Substitutions in a minibinder against an Agaricales HhH-GPD domain-containing protein

The starting design is a 69-residue minibinder that lays its second and third helices against a largely helical surface of an HhH-GPD domain-containing protein from Agaricales. All structures and outcomes here are computed predictions rather than laboratory measurements.

Target sequence: MCRISPLLEEQIADSPWKLLVVVTLLNKTAGTLAIPAFWRILARWPTPLDLSKADEEELVSTIRHLGTQTIRAKRLIALSRSYIREPPSAYDLRPSKRPSLSSSNRRGSRFFDSSKNTKNISYPATPISHLPGAGPYALDSYRIFCTTHDDPTCEEWKVVMPTDKELIRYLKWKWAFFETLEWSPTKGPTDTITVSYLTKLFVELEDNKLST

Starting binder sequence: SVEDDLALLEEQVRLLREALEAKSVEAPERAWYSARLAARQMTSPEVRQRLREAFEGFSKKRLEWRAQQ

This is the structural model for those sequences.
């Protein structure tokens, strides 16, 4: 049998563009369908320049099985054009302008109470916040994976508190393996890990389908 | 098939051992995610349980190594 595929996060950490492409494909699409399509897109259009010049009908055909293929093809081309025009720069942090960063209209969702702050906490500015598809999952993923890839000593991942289940699972393992600490998105790091804790994480992740 | 599951198990045990021998912070993370993917592909509960046991042994040795650092 073929070798086990490497983790997606490791393969795309070098490129915020790849991250935004896969996020566009994962929107309301199971990972079992979206991830193979992502690799087919990269095989045909390996760079933002290539995808920015893609024939729309060819791209639609490549992702037809995912649904909403015309809309997503247009978004991928537009993303790639935007990426060429305004590439990310560590010296040009762009504001994160997501309506969901406001707490006043959230339905049925409660994070850890931060009422000590007099205003809603805004999401940090990032090099990619201006690009199409840069929502909470993409921004969290950028701050965890791309920043660490660019500088292995970067600790930005330690302050990311995601709501996405896969990112939560990843951070639980990263905190356990890199810092030997239990962690949750509501409490942050806590106790020193045990073998029992690691075994529970393994069993917990084994039982879940690949999200998205 | 059971044969496919056993091949996955052998590969994962090897990767876990290599990650442990690498003495690095990053190698165990990759081995963990590889083992996770393998466990999800397995159809035999018995082989999957053997992978869990291999992971538990790996975790024990990893923690011993970290305590020495």
């Amino acid at each position: 049998m073929c070798r086990i595929s490497p983790l997606l996060e490791e393969q795309i950490a070098d490129s915020p563009w790849k991250l935004l492409v896969v996020v566009t494909l994962l929107n309301k699409t199971a990972g079992t369908l979206a991830i193979p399509a992502f690799w087919r897109i990269l095989a045909r259009w390996p760079t933002p320049l290539d995808l920015s010049k893609a024939d729309e009908e060819e791209l639609v055909s490549t992702i037809r099985h995912l649904g909403t293929q015309t809309i997503r093809a247009k978004r991928l081309i537009a993303l790639s054009r935007s990426y060429i025009r305004e590439p990310p720069s560590a010296y040009d942090l762009r504001p994160s302008k997501r309506p969901s960063l406001s707490s006043s209209n959230r339905r049925g969702s409660r994070f850890f109470d931060s009422s000590k702050n007099t205003k809603n906490i805004s999401y940090p500015a990032t090099p990619i916040s201006h690009l199409p598809g840069a929502g909470p999952y993409a921004l969290d993923s950028y701050r965890i994976f791309c920043t660490t890839h660019d500088d292995p000593t970067c600790e930005e991942w330690k302050v990311v508190m995601p709501t996405d289940k896969e990112l939560i699972r990843y951070l639980k393992w990263k905190w356990a393996f890199f810092e030997t600490l239990e962690w949750s998105p509501t409490k942050g790091p806590t106790d020193t890990i045990t073998v029992s804790y690691l075994t529970k994480l393994f069993v917990e992740l084994e039982d879940n389908k690949l999200s998205t | 098939s059971v044969e496919d599951d056993l091949a996955l198990l052998e590969e994962q045990v090897r990767l876990l051992r290599e990650a442990l021998e690498a003495k690095s912070v990053e190698a165990p993370e990759r081995a963990w995610y590889s083992a996770r993917l393998a466990a999800r592909q397995m159809t035999s509960p018995e082989v999957r349980q053997r992978l869990r046991e291999a992971f538990e042994g790996f975790s024990k040795k990893r923690l011993e190594w970290r305590a020495q650092q």

Binder helix 2 reaches target I4, L7, W173, F177, F178 and residues from F202 to K209, while helix 3 runs from target E206 past L198 toward F177. Below, target residues are always labelled as such, and all others belong to the binder. Each mutant is built on and compared with the parent sequence, the best design at that point.

What happens to predicted affinity when Y33L is introduced? Y33, in helix 2, rests against target L7.

Result: Predicted affinity falls, and the parent sequence stays. The mutant cannot be placed reliably on the target, so its contacts offer no explanation.

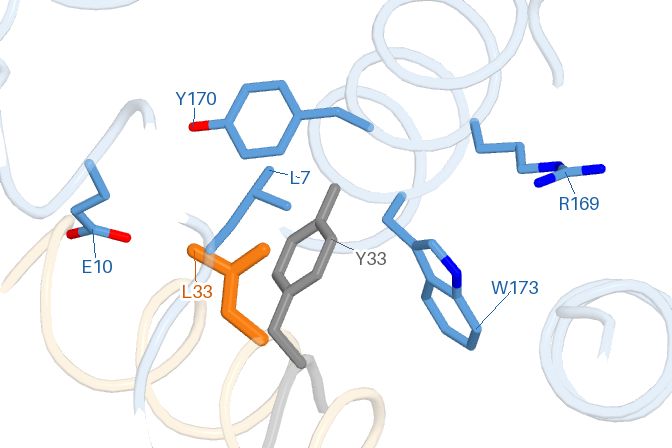
Y33L near target L7, E10 and W173, with the old side chain gray, the new one orange and target residues blue. These views use one predicted model apiece and draw its polar contacts as dashes; the description keeps to bonds found in a majority of the models.

Is there any predicted binding penalty from P28F, R36V and F55V together? In helix 2, P28 touches target F177 and R36 touches target L205. In helix 3, F55 meets target W173, L198 and F202.

Result: None; the prediction is a large bonus, and this mutant becomes the parent sequence. The binder shifts, with F28 against target F177, V36 against target F202 and L205, and V55 against target F202. W32 also reaches target L201, and Y33 target W173. Compact valines may let the helices settle onto this hydrophobic surface, though no single substitution can take the credit.

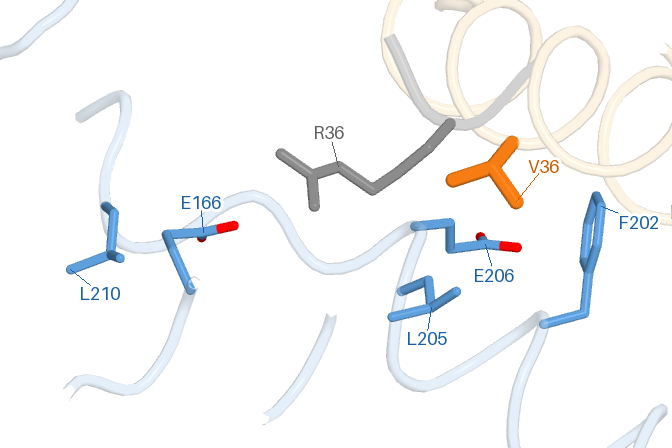
R36V beside target F202, L205 and E206.

Is weaker binding predicted for Y33L in this new setting? Y33 now contacts target P6, W173 and L205 and hydrogen-bonds to that proline's backbone.

Result: Yes, much weaker binding is predicted, and Y33 stays. Leucine still touches target P6 and W173 but loses target L205 and the hydrogen bond, suggesting that tyrosine's reach and hydroxyl are useful here.

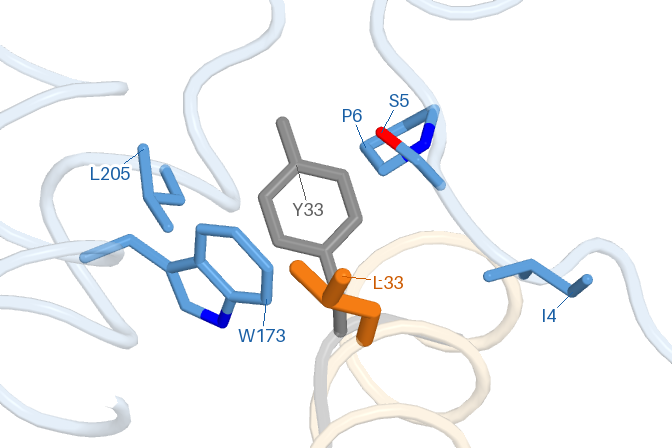
Y33L beside target P6, W173 and L205.

Is any binding benefit expected from E29K, V36K and R48L? In helix 2, E29 lies against target F177 and F178, and V36 against target F202 and L205. R48, in helix 3, forms a salt bridge with target E206.

Result: None. The set is a large predicted liability and is dropped. No dependable bound arrangement emerges. Placing lysines on hydrophobic patches and removing a salt bridge could each contribute.

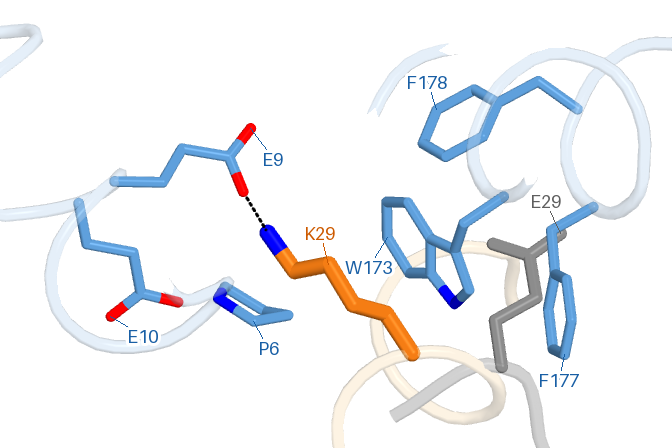
E29K near target W173, F177 and F178.

How does modelled affinity respond to R62Y? In the parent sequence, R62 of helix 3 has no lasting contact with the target.

Result: Modelled affinity rises, and R62Y is carried forward. The tyrosine lies against target F177. This pairing of aromatic rings apparently outweighs losses elsewhere, including a salt bridge from R30 to target E10.

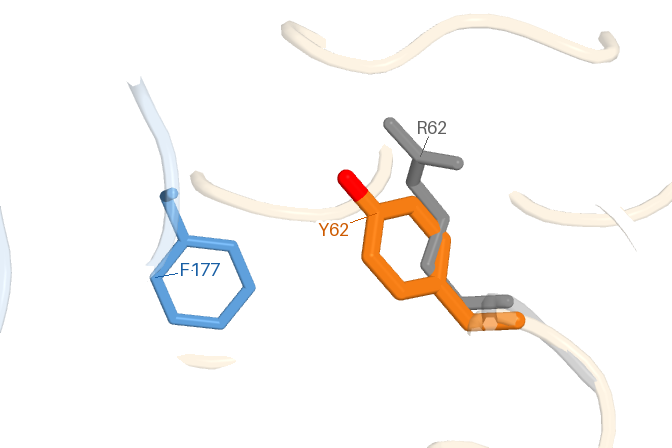
R62Y beside target F177.

Does L63F carry a predicted binding penalty? L63, in helix 3, nestles among target I193, T194, V195 and L198.

Result: Yes, a penalty is predicted, and leucine stays. Phenylalanine touches the same residues, so the contacts alone do not explain it. The larger, rigid ring may fit less comfortably.

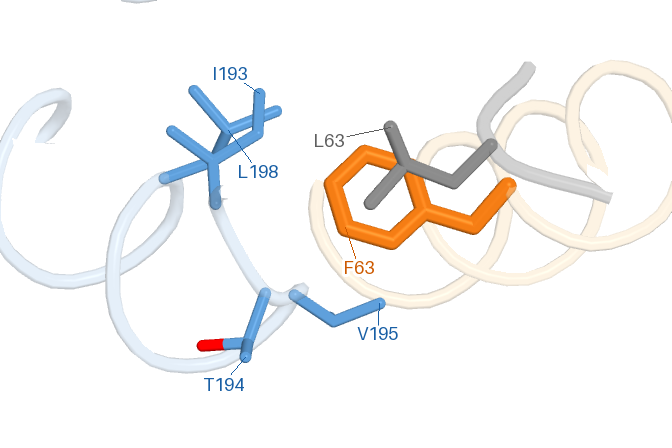
L63F among target I193, T194, V195 and L198.

Is a mutant with E29M, W32L and L37E, all in helix 2, predicted to bind less well? E29 touches target W173, F177 and F178, and L37 touches target R3. W32 spans target W173, F177, L198, L201, F202 and L205.

Result: Yes, weaker binding is predicted, and the parent sequence stands. M29 adds target Y170 and K174, but L32 keeps only target W173 and F177, and E37 has no stable partner. Losing tryptophan's broad hydrophobic coverage is a plausible cause, though it is not isolated.

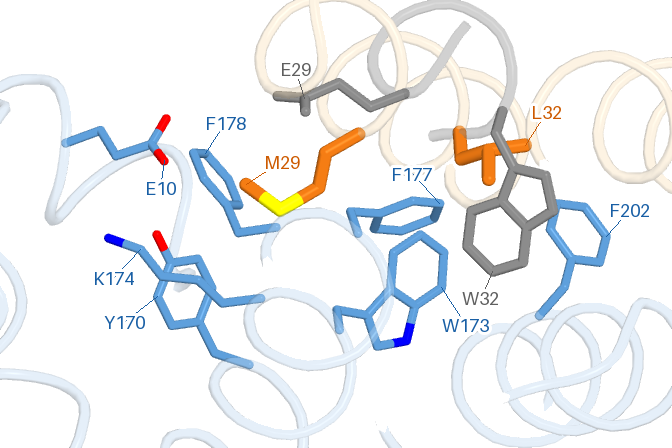
W32L and E29M near target Y170, W173, F177 and F202.

Does V55W bring any computed binding benefit? V55 touches only target F202.

Result: None. It is a large computed liability, and valine stays. Tryptophan reaches target W173, F177, L198 and F202, while E29 loses target F177. W32 already contacts those same residues, so another bulky ring may crowd the interface even as it adds contacts.

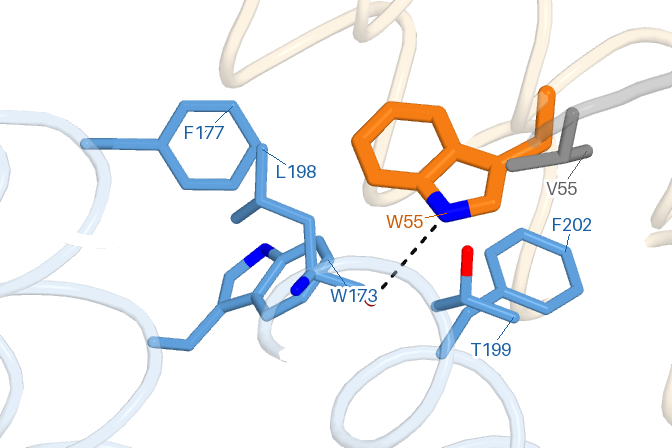
V55W among target W173, F177, L198 and F202.

What becomes of predicted affinity with W32L, A39V and K60I? W32 covers the hydrophobic patch around target W173 and F202. A39, in helix 2, meets target F202 and E206, and K60, in helix 3, meets target V195.

Result: Predicted affinity falls steeply, and none is kept. The mutant has no trustworthy placement. Both mutants containing W32L fare poorly, which hints that the tryptophan matters, although each carries other substitutions.

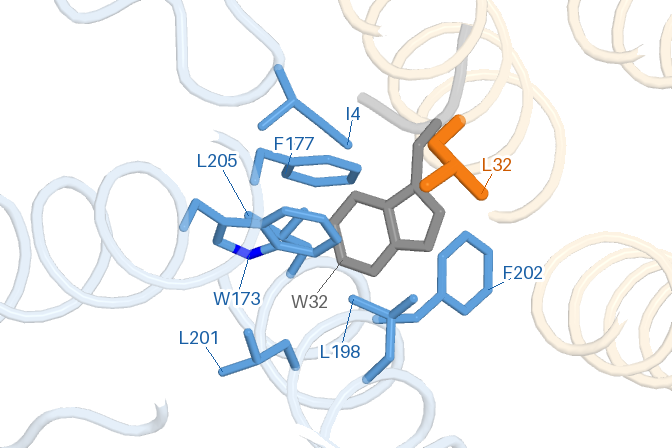
W32L among target W173, F177, L201, F202 and L205.

Is a binding penalty modelled for A39R, R40H and E56S? A39 sits against target F202 and E206. Its neighbour R40 touches target E206 and N208 and hydrogen-bonds to the backbone of target L205, though it lies near the like charge of target R169. E56, in helix 3, touches target V195.

Result: Yes, there is a modelled penalty, and the parent sequence is unchanged. R39 gains a salt bridge to target E206 while R52 loses its own. H40 touches only target K209, and S56 hydrogen-bonds to target T199. The new salt bridge may merely replace an old one, leaving the loss of R40's contacts uncompensated.

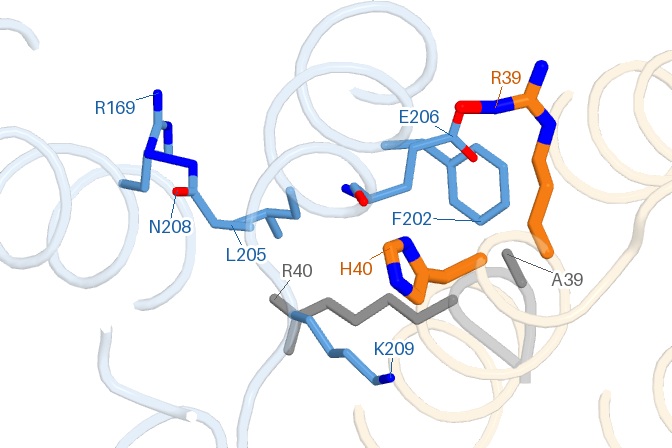
R40H and A39R near target F202, L205, E206 and K209.

Should weaker binding be expected for E29G? The glutamate lies against target W173, F177 and F178.

Result: No; better binding is expected, and E29G joins the parent sequence. The glycine backbone hydrogen-bonds to target W173, V25 and E26 reach target F178, and R30 hydrogen-bonds to the backbone of target I4. Glycine usually destabilizes a helix, but removing a charged side chain here probably permits a closer approach to the aromatic rings.

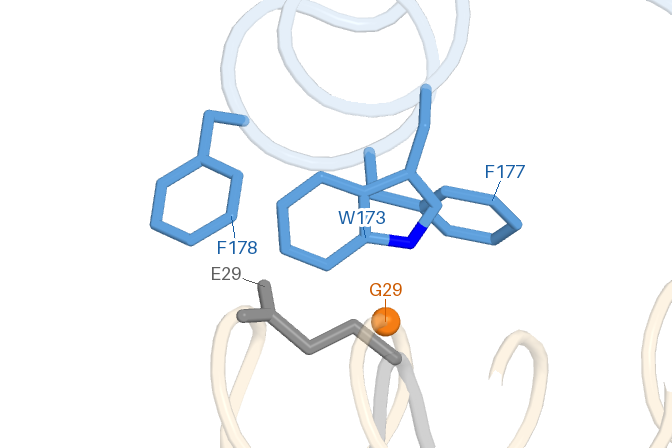
E29G beside target W173, F177 and F178.

Is any binding benefit predicted from G29I, R30W and A39F in helix 2? G29 hydrogen-bonds to target W173, and A39 touches target F202 and E206. R30 contacts target R3 and W173, bonds to the backbone of target I4 and forms a salt bridge with target E10.

Result: None. The combination is a predicted liability and is set aside. I29 meets target W173, F177 and F178, W30 meets target P6, L7, E10 and W173, and F39 keeps alanine's partners. The added hydrophobic contact may not repay the lost hydrogen bonds and salt bridge.

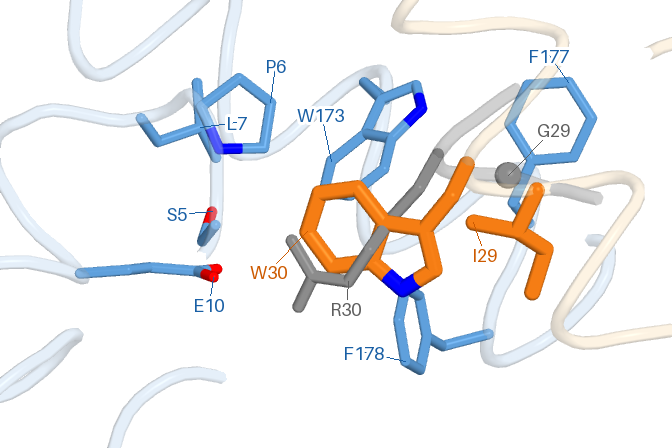
R30W and G29I near target P6, E10, W173 and F177.

What happens to computed affinity with E26R, T43K and Y62F? E26, in helix 2, touches target F178, and T43, in a loop, has no regular partner. Y62 rests on target F177 and hydrogen-bonds to its backbone.

Result: Computed affinity holds about steady, and the parent sequence is retained. R26 keeps target F178 and adds a salt bridge to target E10, while K43 remains unengaged. F62 keeps the ring contact without the hydrogen bond. The ring may be what counts at position 62, or gains and losses may cancel.

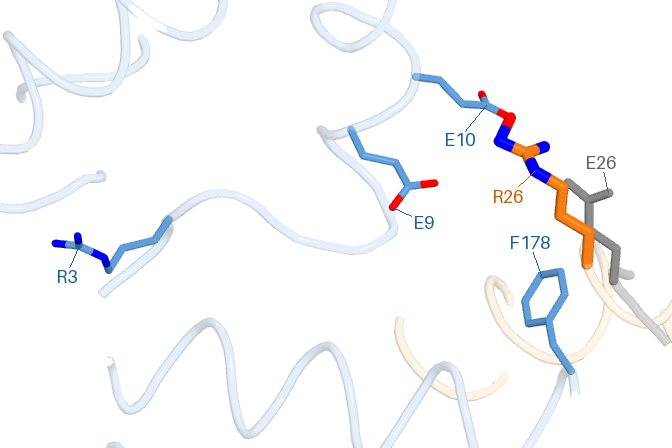
E26R near target E10 and F178.

Is any binding penalty expected from Y33V, S34V and R48Y? Y33 touches target P6, W173 and L205, neighbouring S34 touches target I4, and R48 pairs with the charge of target E206.

Result: None is expected, and no bonus either, so the parent sequence stays. V33 keeps only target W173, V34 makes no persistent contact, and Y48 touches and hydrogen-bonds to target E206. Given how Y33L fares, gains elsewhere may be compensating, such as W32 reaching target L198, or position 33 may matter less in this background.

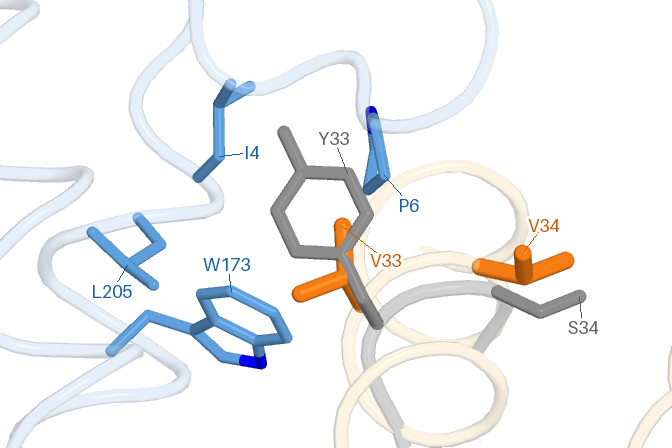
Y33V and S34V near target I4, P6, W173 and L205.

Is the V55P mutant predicted to bind less well than the parent sequence? V55 still leans on target F202.

Result: No, comparable binding is predicted, and valine is kept. Proline preserves that contact, although K60 loses target V195 and L63 loses target V195 and L198. Its compactness may suit the site despite its tendency to distort helices.

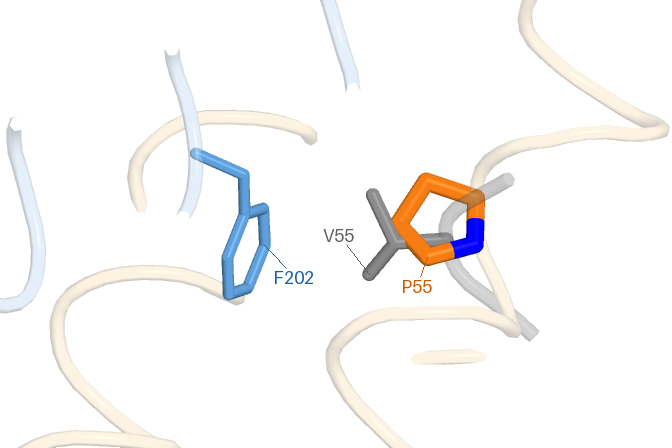
V55P beside target F202.

Does L63V offer a modelled binding benefit? L63 contacts target I193, T194, V195 and L198.

Result: Neither benefit nor harm is modelled, and leucine remains. Valine keeps target I193 and V195, while S59 picks up target L198. This site seems to accept a smaller aliphatic side chain more readily than a phenyl ring.

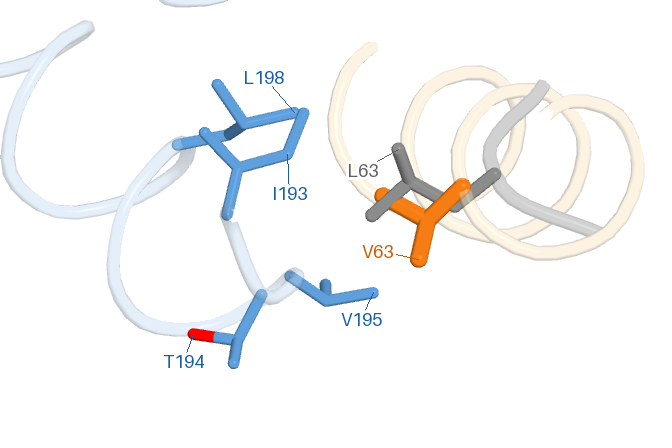
L63V among target I193, T194, V195 and L198.

The best design overall is the mutant that introduces E29G. It carries P28F, E29G, R36V, F55V and R62Y, is predicted to bind far better than the start, and has a confidently modelled interface.

Final binder sequence: SVEDDLALLEEQVRLLREALEAKSVEAFGRAWYSAVLAARQMTSPEVRQRLREAVEGFSKKYLEWRAQQ

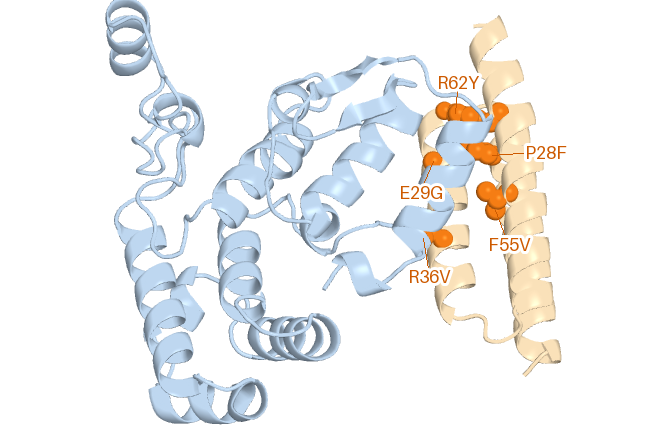
The whole final complex, with the target pale blue, the binder pale orange and side chains that differ from the start as orange spheres.

The predictions favor a binder that covers the hydrophobic surface around target W173, F177, F202 and L205 with a broad tryptophan at position 32 and compact side chains at 36 and 55. They favor glycine at 29, an aromatic ring at 62 against target F177, and leucine or valine at 63. The best design also places F28 against target F177, although its separate contribution is untested, and tyrosine is preferred to leucine at 33.

Around this core, the favored design pairs R30 with target E10 and R48 and R52 with target E206, while R40 hydrogen-bonds to the target backbone. The predictions argue against bulky rings at 55 and 63 and, less certainly because the substitutions come in groups, against shrinking W32, enlarging A39 or putting lysine at 36. On this target, they reward a side chain that fits its space over one that simply touches more residues.